The surface in question belongs to a SipL SPOCS domain-containing protein. It is a patch of strands and loops where leucine, proline, valine and phenylalanine lie among charged side chains, and a nanobody is modelled across it.

Target sequence: MSNPIMLSNTIRMSDNKIKAKDLVLTGKVFFESEDFVLRGVKINFRYDGGKKTDIIDSISYSCVDPLTFNSVTFKVNTTKPVIEQDTIDKATEAIHLNIPIDEAIIKIYKLEFGMVFLSITVPFVKLSEN

Starting nanobody: QVQLVESGGGLVRPGGSLRLSCAASGSTFSSLTMGWYRQAPGKQRELVARIAPRGSTNYADSVKGRFTISRDNAKNAVYLQMNSLKPEDTAVYYCNAIDFGPYLADYWGQGTQVTVSS

This is the structural model for those sequences.
Amino acid sequence: MSNPIMLSNTIRMSDNKIKAKDLVLTGKVFFESEDFVLRGVKINFRYDGGKKTDIIDSISYSCVDPLTFNSVTFKVNTTKPVIEQDTIDKATEAIHLNIPIDEAIIKIYKLEFGMVFLSITVPFVKLSEN
Amino acid sequence: QVQLVESGGGLVRPGGSLRLSCAASGSTFSSLTMGWYRQAPGKQRELVARIAPRGSTNYADSVKGRFTISRDNAKNAVYLQMNSLKPEDTAVYYCNAIDFGPYLADYWGQGTQVTVSS
């Protein structure tokens, strides 16, 4: 199975360069597994005119890949988290998520001095059954 | 608290095979990321293979295609099948366990010697 790199249809080539924000990658480029350990959940609110509103824009799931030990955050464009932070805080065992990585959209949103900052969006996440 | 005990090391000729075993006791084995590392004299300890709680695996490039990591949750054991052994595989092999629960804990065995030599 190949590891495809998917380019946005809005990408413009200027001086033989592609802008980082226009590069879209699939989840198979970065991940070999759909199993992640959940560490935290954050509700992202919409901003209007620089002011935070009460409108929920998305939910972010802070995870660790138990195979590579890398930290990774997955964003879902929904208004209700699958689990509350308080439940995570009280857990006595690792909480696992199943992440549909084949459906992940990965964008580079920032490049600074050897650092690549990624935005990873998936259509949903599921709590893994024991 | 997890205790790890390796076995199955020994002396083998190039091209031979060995199967390492690691018995785990203590905590819930099925929730652990298990791994094998190795250290040759004068070298840094390096990852050989890992297996996540749900069975996904990762291998060092130098062993891919020759070594297979597996786990048996009923027996609380992890294994490393080593085929097509080379002299450069000579090292002490260590079993490792990571508990990604709230206290994030890291456990190591005492190691087993593997020597590949004519």

All structures and binding outcomes here are computed estimates, untested by experiment. Numbering runs sequentially along each chain, without an antibody scheme. Each round makes replacements in the incumbent, the best nanobody so far.

## Round 1: Along CDR2

Binder Arg54 meets target Asp35 and hydrogen-bonds to the target's Glu129 backbone, while binder Asn58 rests against target Leu67. In the model, do p.Arg54Lys and p.Asn58Leu tighten or loosen the complex?

Result: They tighten the modelled complex, and both carry forward. Lys54 keeps arginine's contacts, and Leu58 probably offers target Leu67 a better nonpolar partner. At target Pro66, binder Ala52 gains a contact while binder Thr33 loses its hydrogen bond.

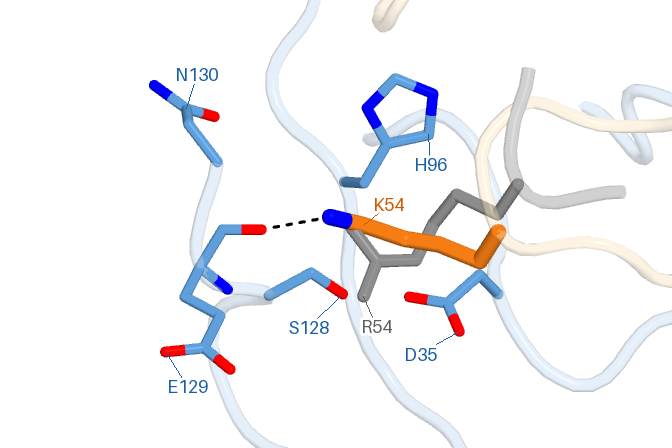
Replacement p.Arg54Lys, old side chain gray and new orange, with target residues including Asp35 and Glu129 in blue. In every panel, a dashed line is a polar contact in that particular model; the text counts only contacts that most of the models share.

## Round 2: Two asparagines

Binder Lys54 engages target Asp35 and Glu129, and binder Ile98 leans on target Phe69. Would ordering p.Lys54Asn with p.Ile98Asn give us a better predicted binder?

Result: No, a far worse one is predicted, with no reliable placement on the target. Losing a positive charge near acidic residues could hurt, as could putting a polar amide beside an aromatic ring.

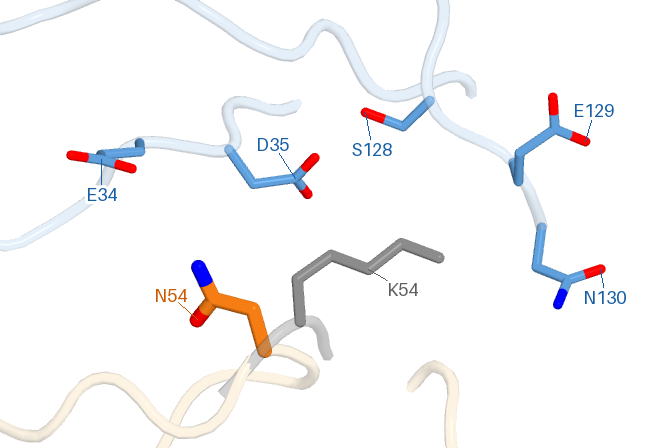
Replacement p.Lys54Asn with target Glu34, Asp35 and Glu129.

## Round 3: A charge reversal

Binder Arg50 lies against target Leu67 and Phe69, hydrogen-bonding to the former's backbone. Binder Leu58 also contacts that leucine, and binder Thr57 grazes it and target Glu32. Should we expect p.Arg50Glu, p.Thr57Tyr and p.Leu58Val to keep, gain or lose binding?

Result: A large loss is expected, and the model cannot settle the nanobody's position. Glutamate's side chain cannot donate arginine's hydrogen bond, which is one plausible cause.

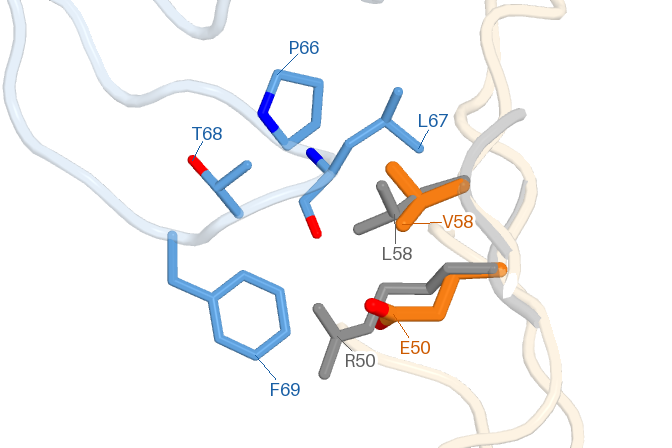
Replacements p.Arg50Glu and p.Leu58Val, overlaid on the incumbent's pose, with target Leu67 and Phe69.

## Round 4: Serine and tyrosine

Binder Thr33 only brushes target Pro66, while binder Arg50 engages target Leu67 and Phe69. Do p.Thr33Ser and p.Arg50Tyr make the modelled nanobody stickier?

Result: No, it is predicted to be far less sticky, and its placement is uncertain. A rigid tyrosine may be unable to reach the backbone as arginine does, though threonine's lost methyl could also matter.

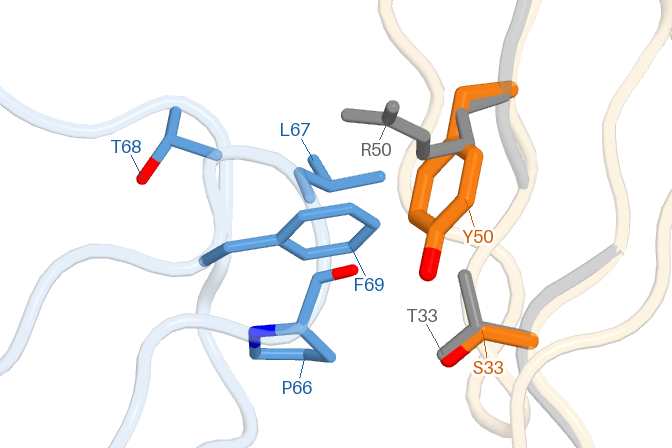
Replacements p.Arg50Tyr and p.Thr33Ser, overlaid on the incumbent's pose, with target Pro66 through Phe69.

## Round 5: Threonine and glutamate

Binder Leu58 touches target Leu67, whereas binder Asp106 has no consistent partner. Is predicted binding impaired by p.Leu58Thr and p.Asp106Glu?

Result: No, it is roughly preserved in the model, so the incumbent stays. Thr58 still touches target Leu67 and hydrogen-bonds to target Glu32, perhaps offsetting its smaller nonpolar surface. Binder Glu106 remains unengaged, and binder Pro53 picks up target His96.

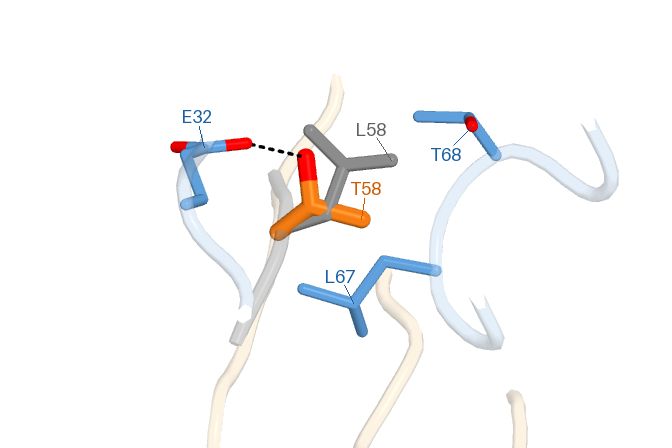
Replacement p.Leu58Thr with target Glu32, Leu67 and Thr68.

## Round 6: Two rings and an amide

Binder Arg50 contacts target Leu67 and Phe69, binder Ala52 target Pro66 and Leu67, and binder Lys54 target Asp35 and Glu129. Do p.Arg50Tyr, p.Ala52Tyr and p.Lys54Asn tighten or loosen the computed complex?

Result: They greatly loosen the computed complex, leaving no trustworthy arrangement. Crowding at position 52 and lost hydrogen bonds on either side are both possible explanations.

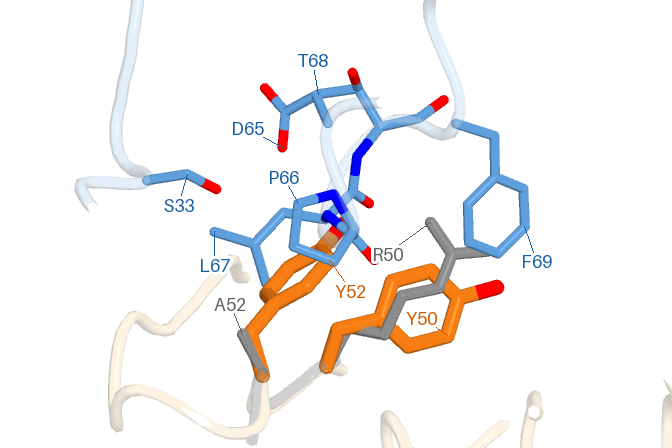
Replacements p.Ala52Tyr and p.Arg50Tyr, overlaid on the incumbent's pose, with target Pro66, Leu67 and Phe69.

## Round 7: Adjacent positions

Binder Ile51 skims target Leu67, and binder Ala52 nestles against target Pro66 and Leu67. Would ordering p.Ile51Leu with p.Ala52Asp give us a better predicted binder?

Result: No, the prediction is far worse. Leu51 remains peripheral, Asp52 keeps only target Pro66, and binder Phe100 loses target Val64. The likelier culprit is aspartate, whose charge is costly to bury against nonpolar residues.

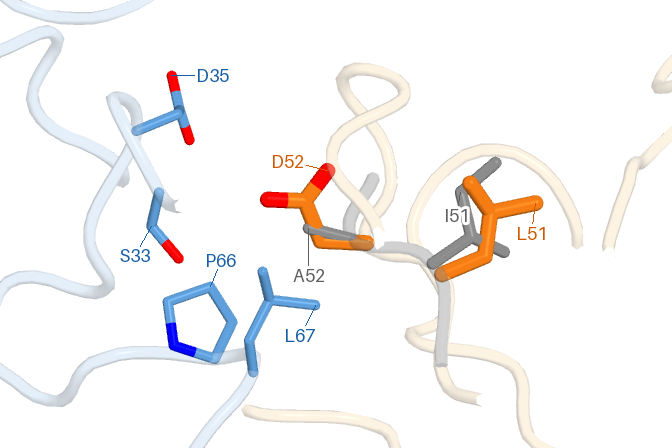
Replacements p.Ala52Asp and p.Ile51Leu with target Asp35, Pro66 and Leu67.

## Round 8: The CDR3 aromatics

Binder Phe100 covers target Val37, Val64, Pro66 and Phe69, and its backbone hydrogen-bonds to target Arg39. Binder Tyr103 makes no lasting contact. Are p.Phe100Leu and p.Tyr103Asn expected to keep, gain or lose binding?

Result: A gain is expected, and both join the incumbent. Leu100 gives up only target Val64, and Asn103 stays unengaged. Binder Thr33 recovers its hydrogen bond to the target's Pro66 backbone and reaches target Phe69. The smaller leucine may let the loops seat more closely, although neither replacement is tested alone.

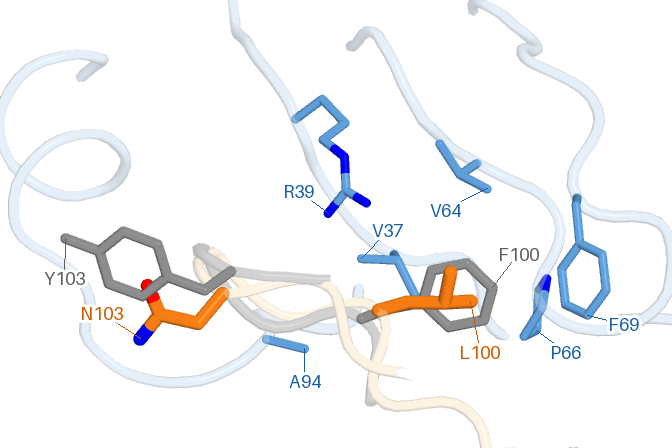
Replacements p.Phe100Leu and p.Tyr103Asn with target Val37, Arg39, Val64, Pro66 and Phe69.

## Round 9: Histidine and glutamate

Binder Thr28 scarcely reaches target Glu93, while binder Leu100 sits among target Val37, Pro66 and Phe69. Do p.Thr28His and p.Leu100Glu make the modelled nanobody stickier?

Result: No, it is predicted to be much less sticky. His28 stays marginal. Glu100 loses target Pro66 but retains the other contacts, including its backbone bond to target Arg39. This suggests that the greasy patch tolerates charge poorly.

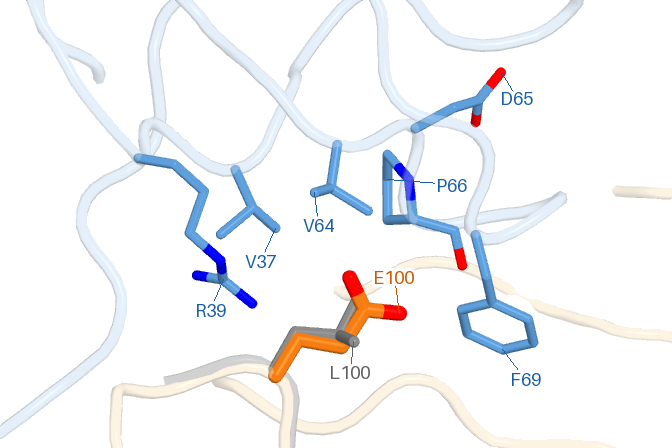
Replacement p.Leu100Glu with target Val37, Arg39, Pro66 and Phe69.

## Round 10: Three hydroxyls

Binder Thr33 hydrogen-bonds to the target's Pro66 backbone and touches target Phe69. Binder Ser56 bonds to the target's Glu32 backbone, and binder Thr57 grazes target Glu32 and Leu67. Is predicted binding impaired by p.Thr33Trp, p.Ser56Met and p.Thr57Ile?

Result: Yes, severe impairment is predicted, without a dependable binding geometry. Larger, greasier side chains probably sacrifice hydrogen bonds, and tryptophan may not fit.

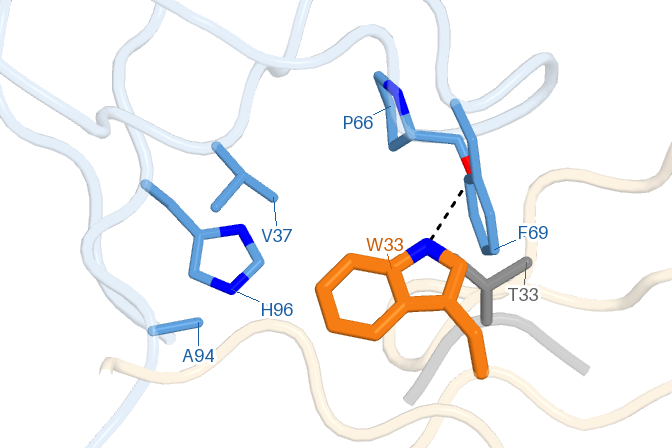
Replacement p.Thr33Trp with target Val37, Pro66 and Phe69.

## Round 11: Lysine and proline

Binder Lys54 meets target Asp35 and Glu129, and binder Pro102 rests on target Thr92 and Glu93. Do p.Lys54Thr and p.Pro102Asn tighten or loosen the modelled complex?

Result: They loosen it greatly in the model. Thr54 keeps target Asp35 but loses the bond to the target's Glu129 backbone, presumably for lack of reach. Asn102 finds no stable partner, so either replacement could contribute.

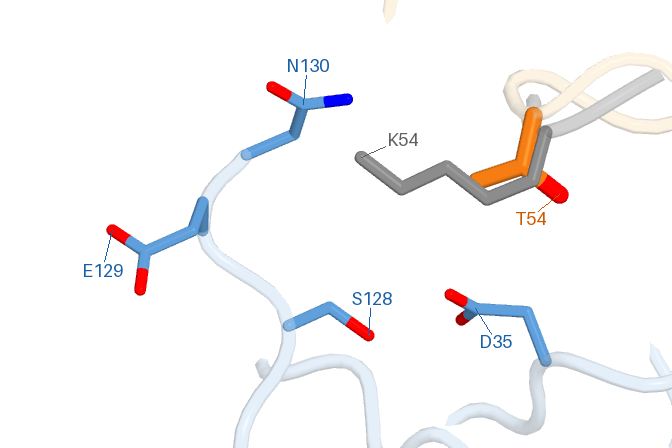
Replacement p.Lys54Thr with target Asp35 and Glu129.

## Round 12: Isoleucine and tyrosine

Binder Ala52 adjoins target Pro66 and Leu67, while binder Thr57 lightly brushes target Glu32 and Leu67. Would ordering p.Ala52Ile with p.Thr57Tyr give us a better predicted binder?

Result: No, a worse one is predicted. Both positions keep their neighbours, but binder Thr33 and Lys54 lose their hydrogen bonds to the target backbone. The added bulk may nudge the surfaces apart.

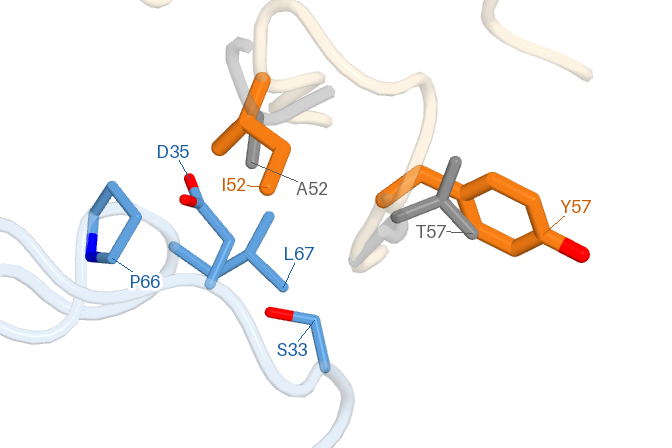
Replacements p.Ala52Ile and p.Thr57Tyr with target Pro66 and Leu67.

## Round 13: Alanine and tyrosine

Binder Thr33 and Arg50 hydrogen-bond to the target backbone at Pro66 and Leu67 respectively, and both touch target Phe69. Should we expect p.Thr33Ala and p.Arg50Tyr to keep, gain or lose binding?

Result: A heavy loss is expected, and no convincing placement emerges. Disturbing two neighbouring hydrogen bonds may release this target loop.

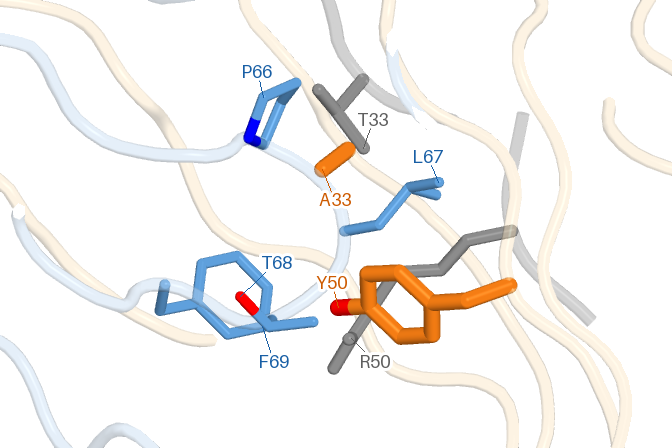
Replacements p.Arg50Tyr and p.Thr33Ala with target Pro66 through Phe69.

## Round 14: CDR1 and CDR3

Binder Ser31 grazes target His96, and binder Gly101 skims target Arg39, Glu93 and Ala94. Binder Pro102 contacts target Thr92 and Glu93. Do p.Ser31Asn, p.Gly101Leu and p.Pro102Lys make the modelled nanobody stickier?

Result: Yes, it is predicted to be stickier, and all three carry forward. Asn31 hydrogen-bonds to the target's Ala94 backbone. Leu101 takes over target Thr92 and Glu93, while Lys102 has no regular partner. Binder Lys54 adds target His96, and binder Leu104 adds target Phe69. Leucine seems to cover for the departed proline, but the gain cannot be assigned to one replacement.

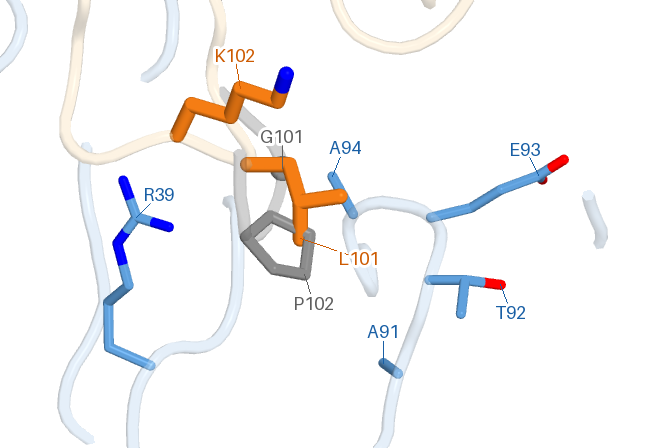
Replacements p.Gly101Leu and p.Pro102Lys with target Thr92, Glu93 and Ala94.

## Round 15: Two nonpolar side chains

Binder Arg50 still engages target Leu67 and Phe69, and binder Ala52 abuts target Pro66 and Leu67. Is predicted binding impaired by p.Arg50Leu and p.Ala52Phe?

Result: Yes, predicted binding falls sharply, and the nanobody's position becomes unclear. Nonpolar character alone seems insufficient: leucine's side chain cannot hydrogen-bond, and phenylalanine probably crowds the loop.

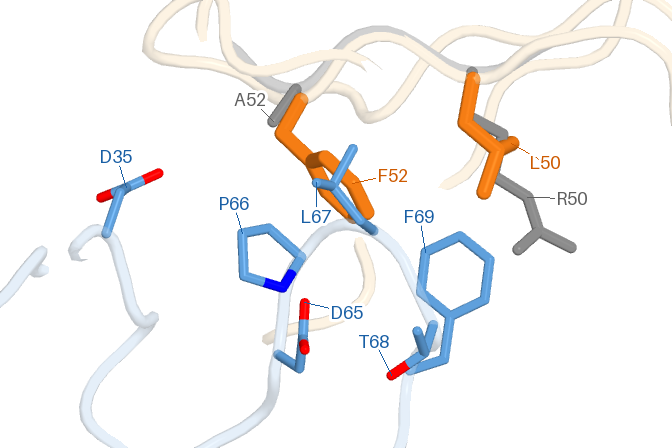
Replacements p.Ala52Phe and p.Arg50Leu, overlaid on the incumbent's pose, with target Pro66, Leu67 and Phe69.

## Round 16: Two branched side chains

Binder Pro53 lies against target His96, and binder Leu58 against target Glu32 and Leu67. Do p.Pro53Ile and p.Leu58Thr tighten or loosen the computed complex?

Result: They loosen it in the model. Ile53 keeps target His96, while Thr58 keeps target Leu67 and hydrogen-bonds to target Glu32, so the contacts do not explain the decline. Since Thr58 is tolerated in round 5, suspicion falls on losing proline's rigidity.

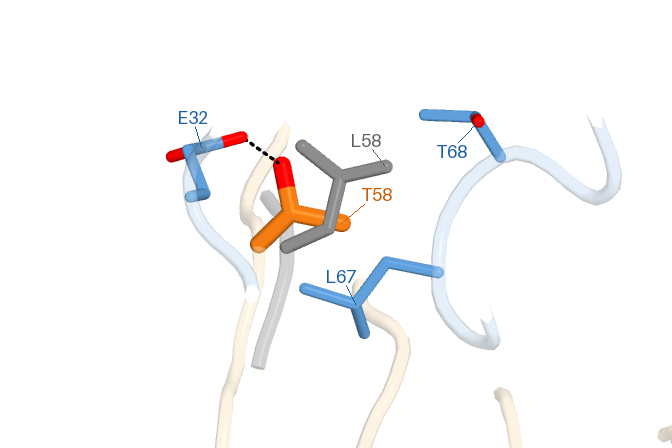
Replacement p.Leu58Thr with target Glu32, Leu67 and Thr68.

## What this target wants

The best design comes from round 14 and is predicted to bind far better than the start. It carries p.Ser31Asn, p.Arg54Lys, p.Asn58Leu, p.Phe100Leu, p.Gly101Leu, p.Pro102Lys and p.Tyr103Asn.

Final nanobody: QVQLVESGGGLVRPGGSLRLSCAASGSTFSNLTMGWYRQAPGKQRELVARIAPKGSTLYADSVKGRFTISRDNAKNAVYLQMNSLKPEDTAVYYCNAIDLLKNLADYWGQGTQVTVSS

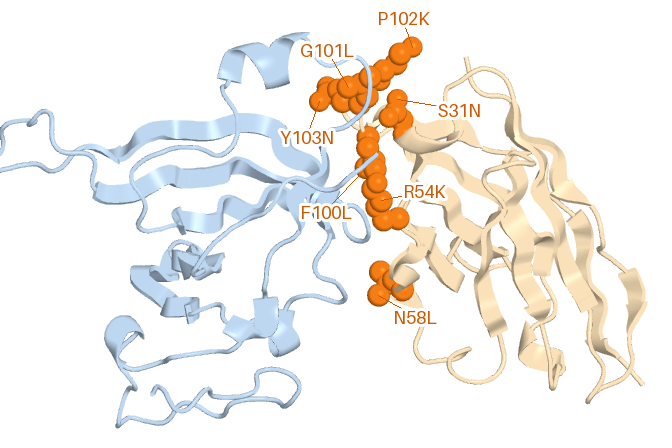
The whole final complex, target pale blue and binder pale orange, with side chains that differ from the start as orange spheres.

Because replacements always come in groups, each positional preference is an inference. Around target Pro66, Leu67 and Phe69, the predictions favor hydrogen bonds to the backbone from binder Thr33 and Arg50, a small Ala52, and aliphatic side chains at binder positions 58, 98 and 100, with threonine apparently acceptable at 58.

Further out, they favor binder Pro53 against target His96, a long, positive side chain at binder position 54 near target Asp35 and Glu129, and binder Asn31 reaching the target's Ala94 backbone. Target Thr92 and Glu93 appear to want a nonpolar partner at binder position 101 or 102.

The predictions argue against replacing binder Arg50, adding bulk at 33 or 52, shortening 54, or pressing an acidic side chain into the target's nonpolar surface from 52 or 100.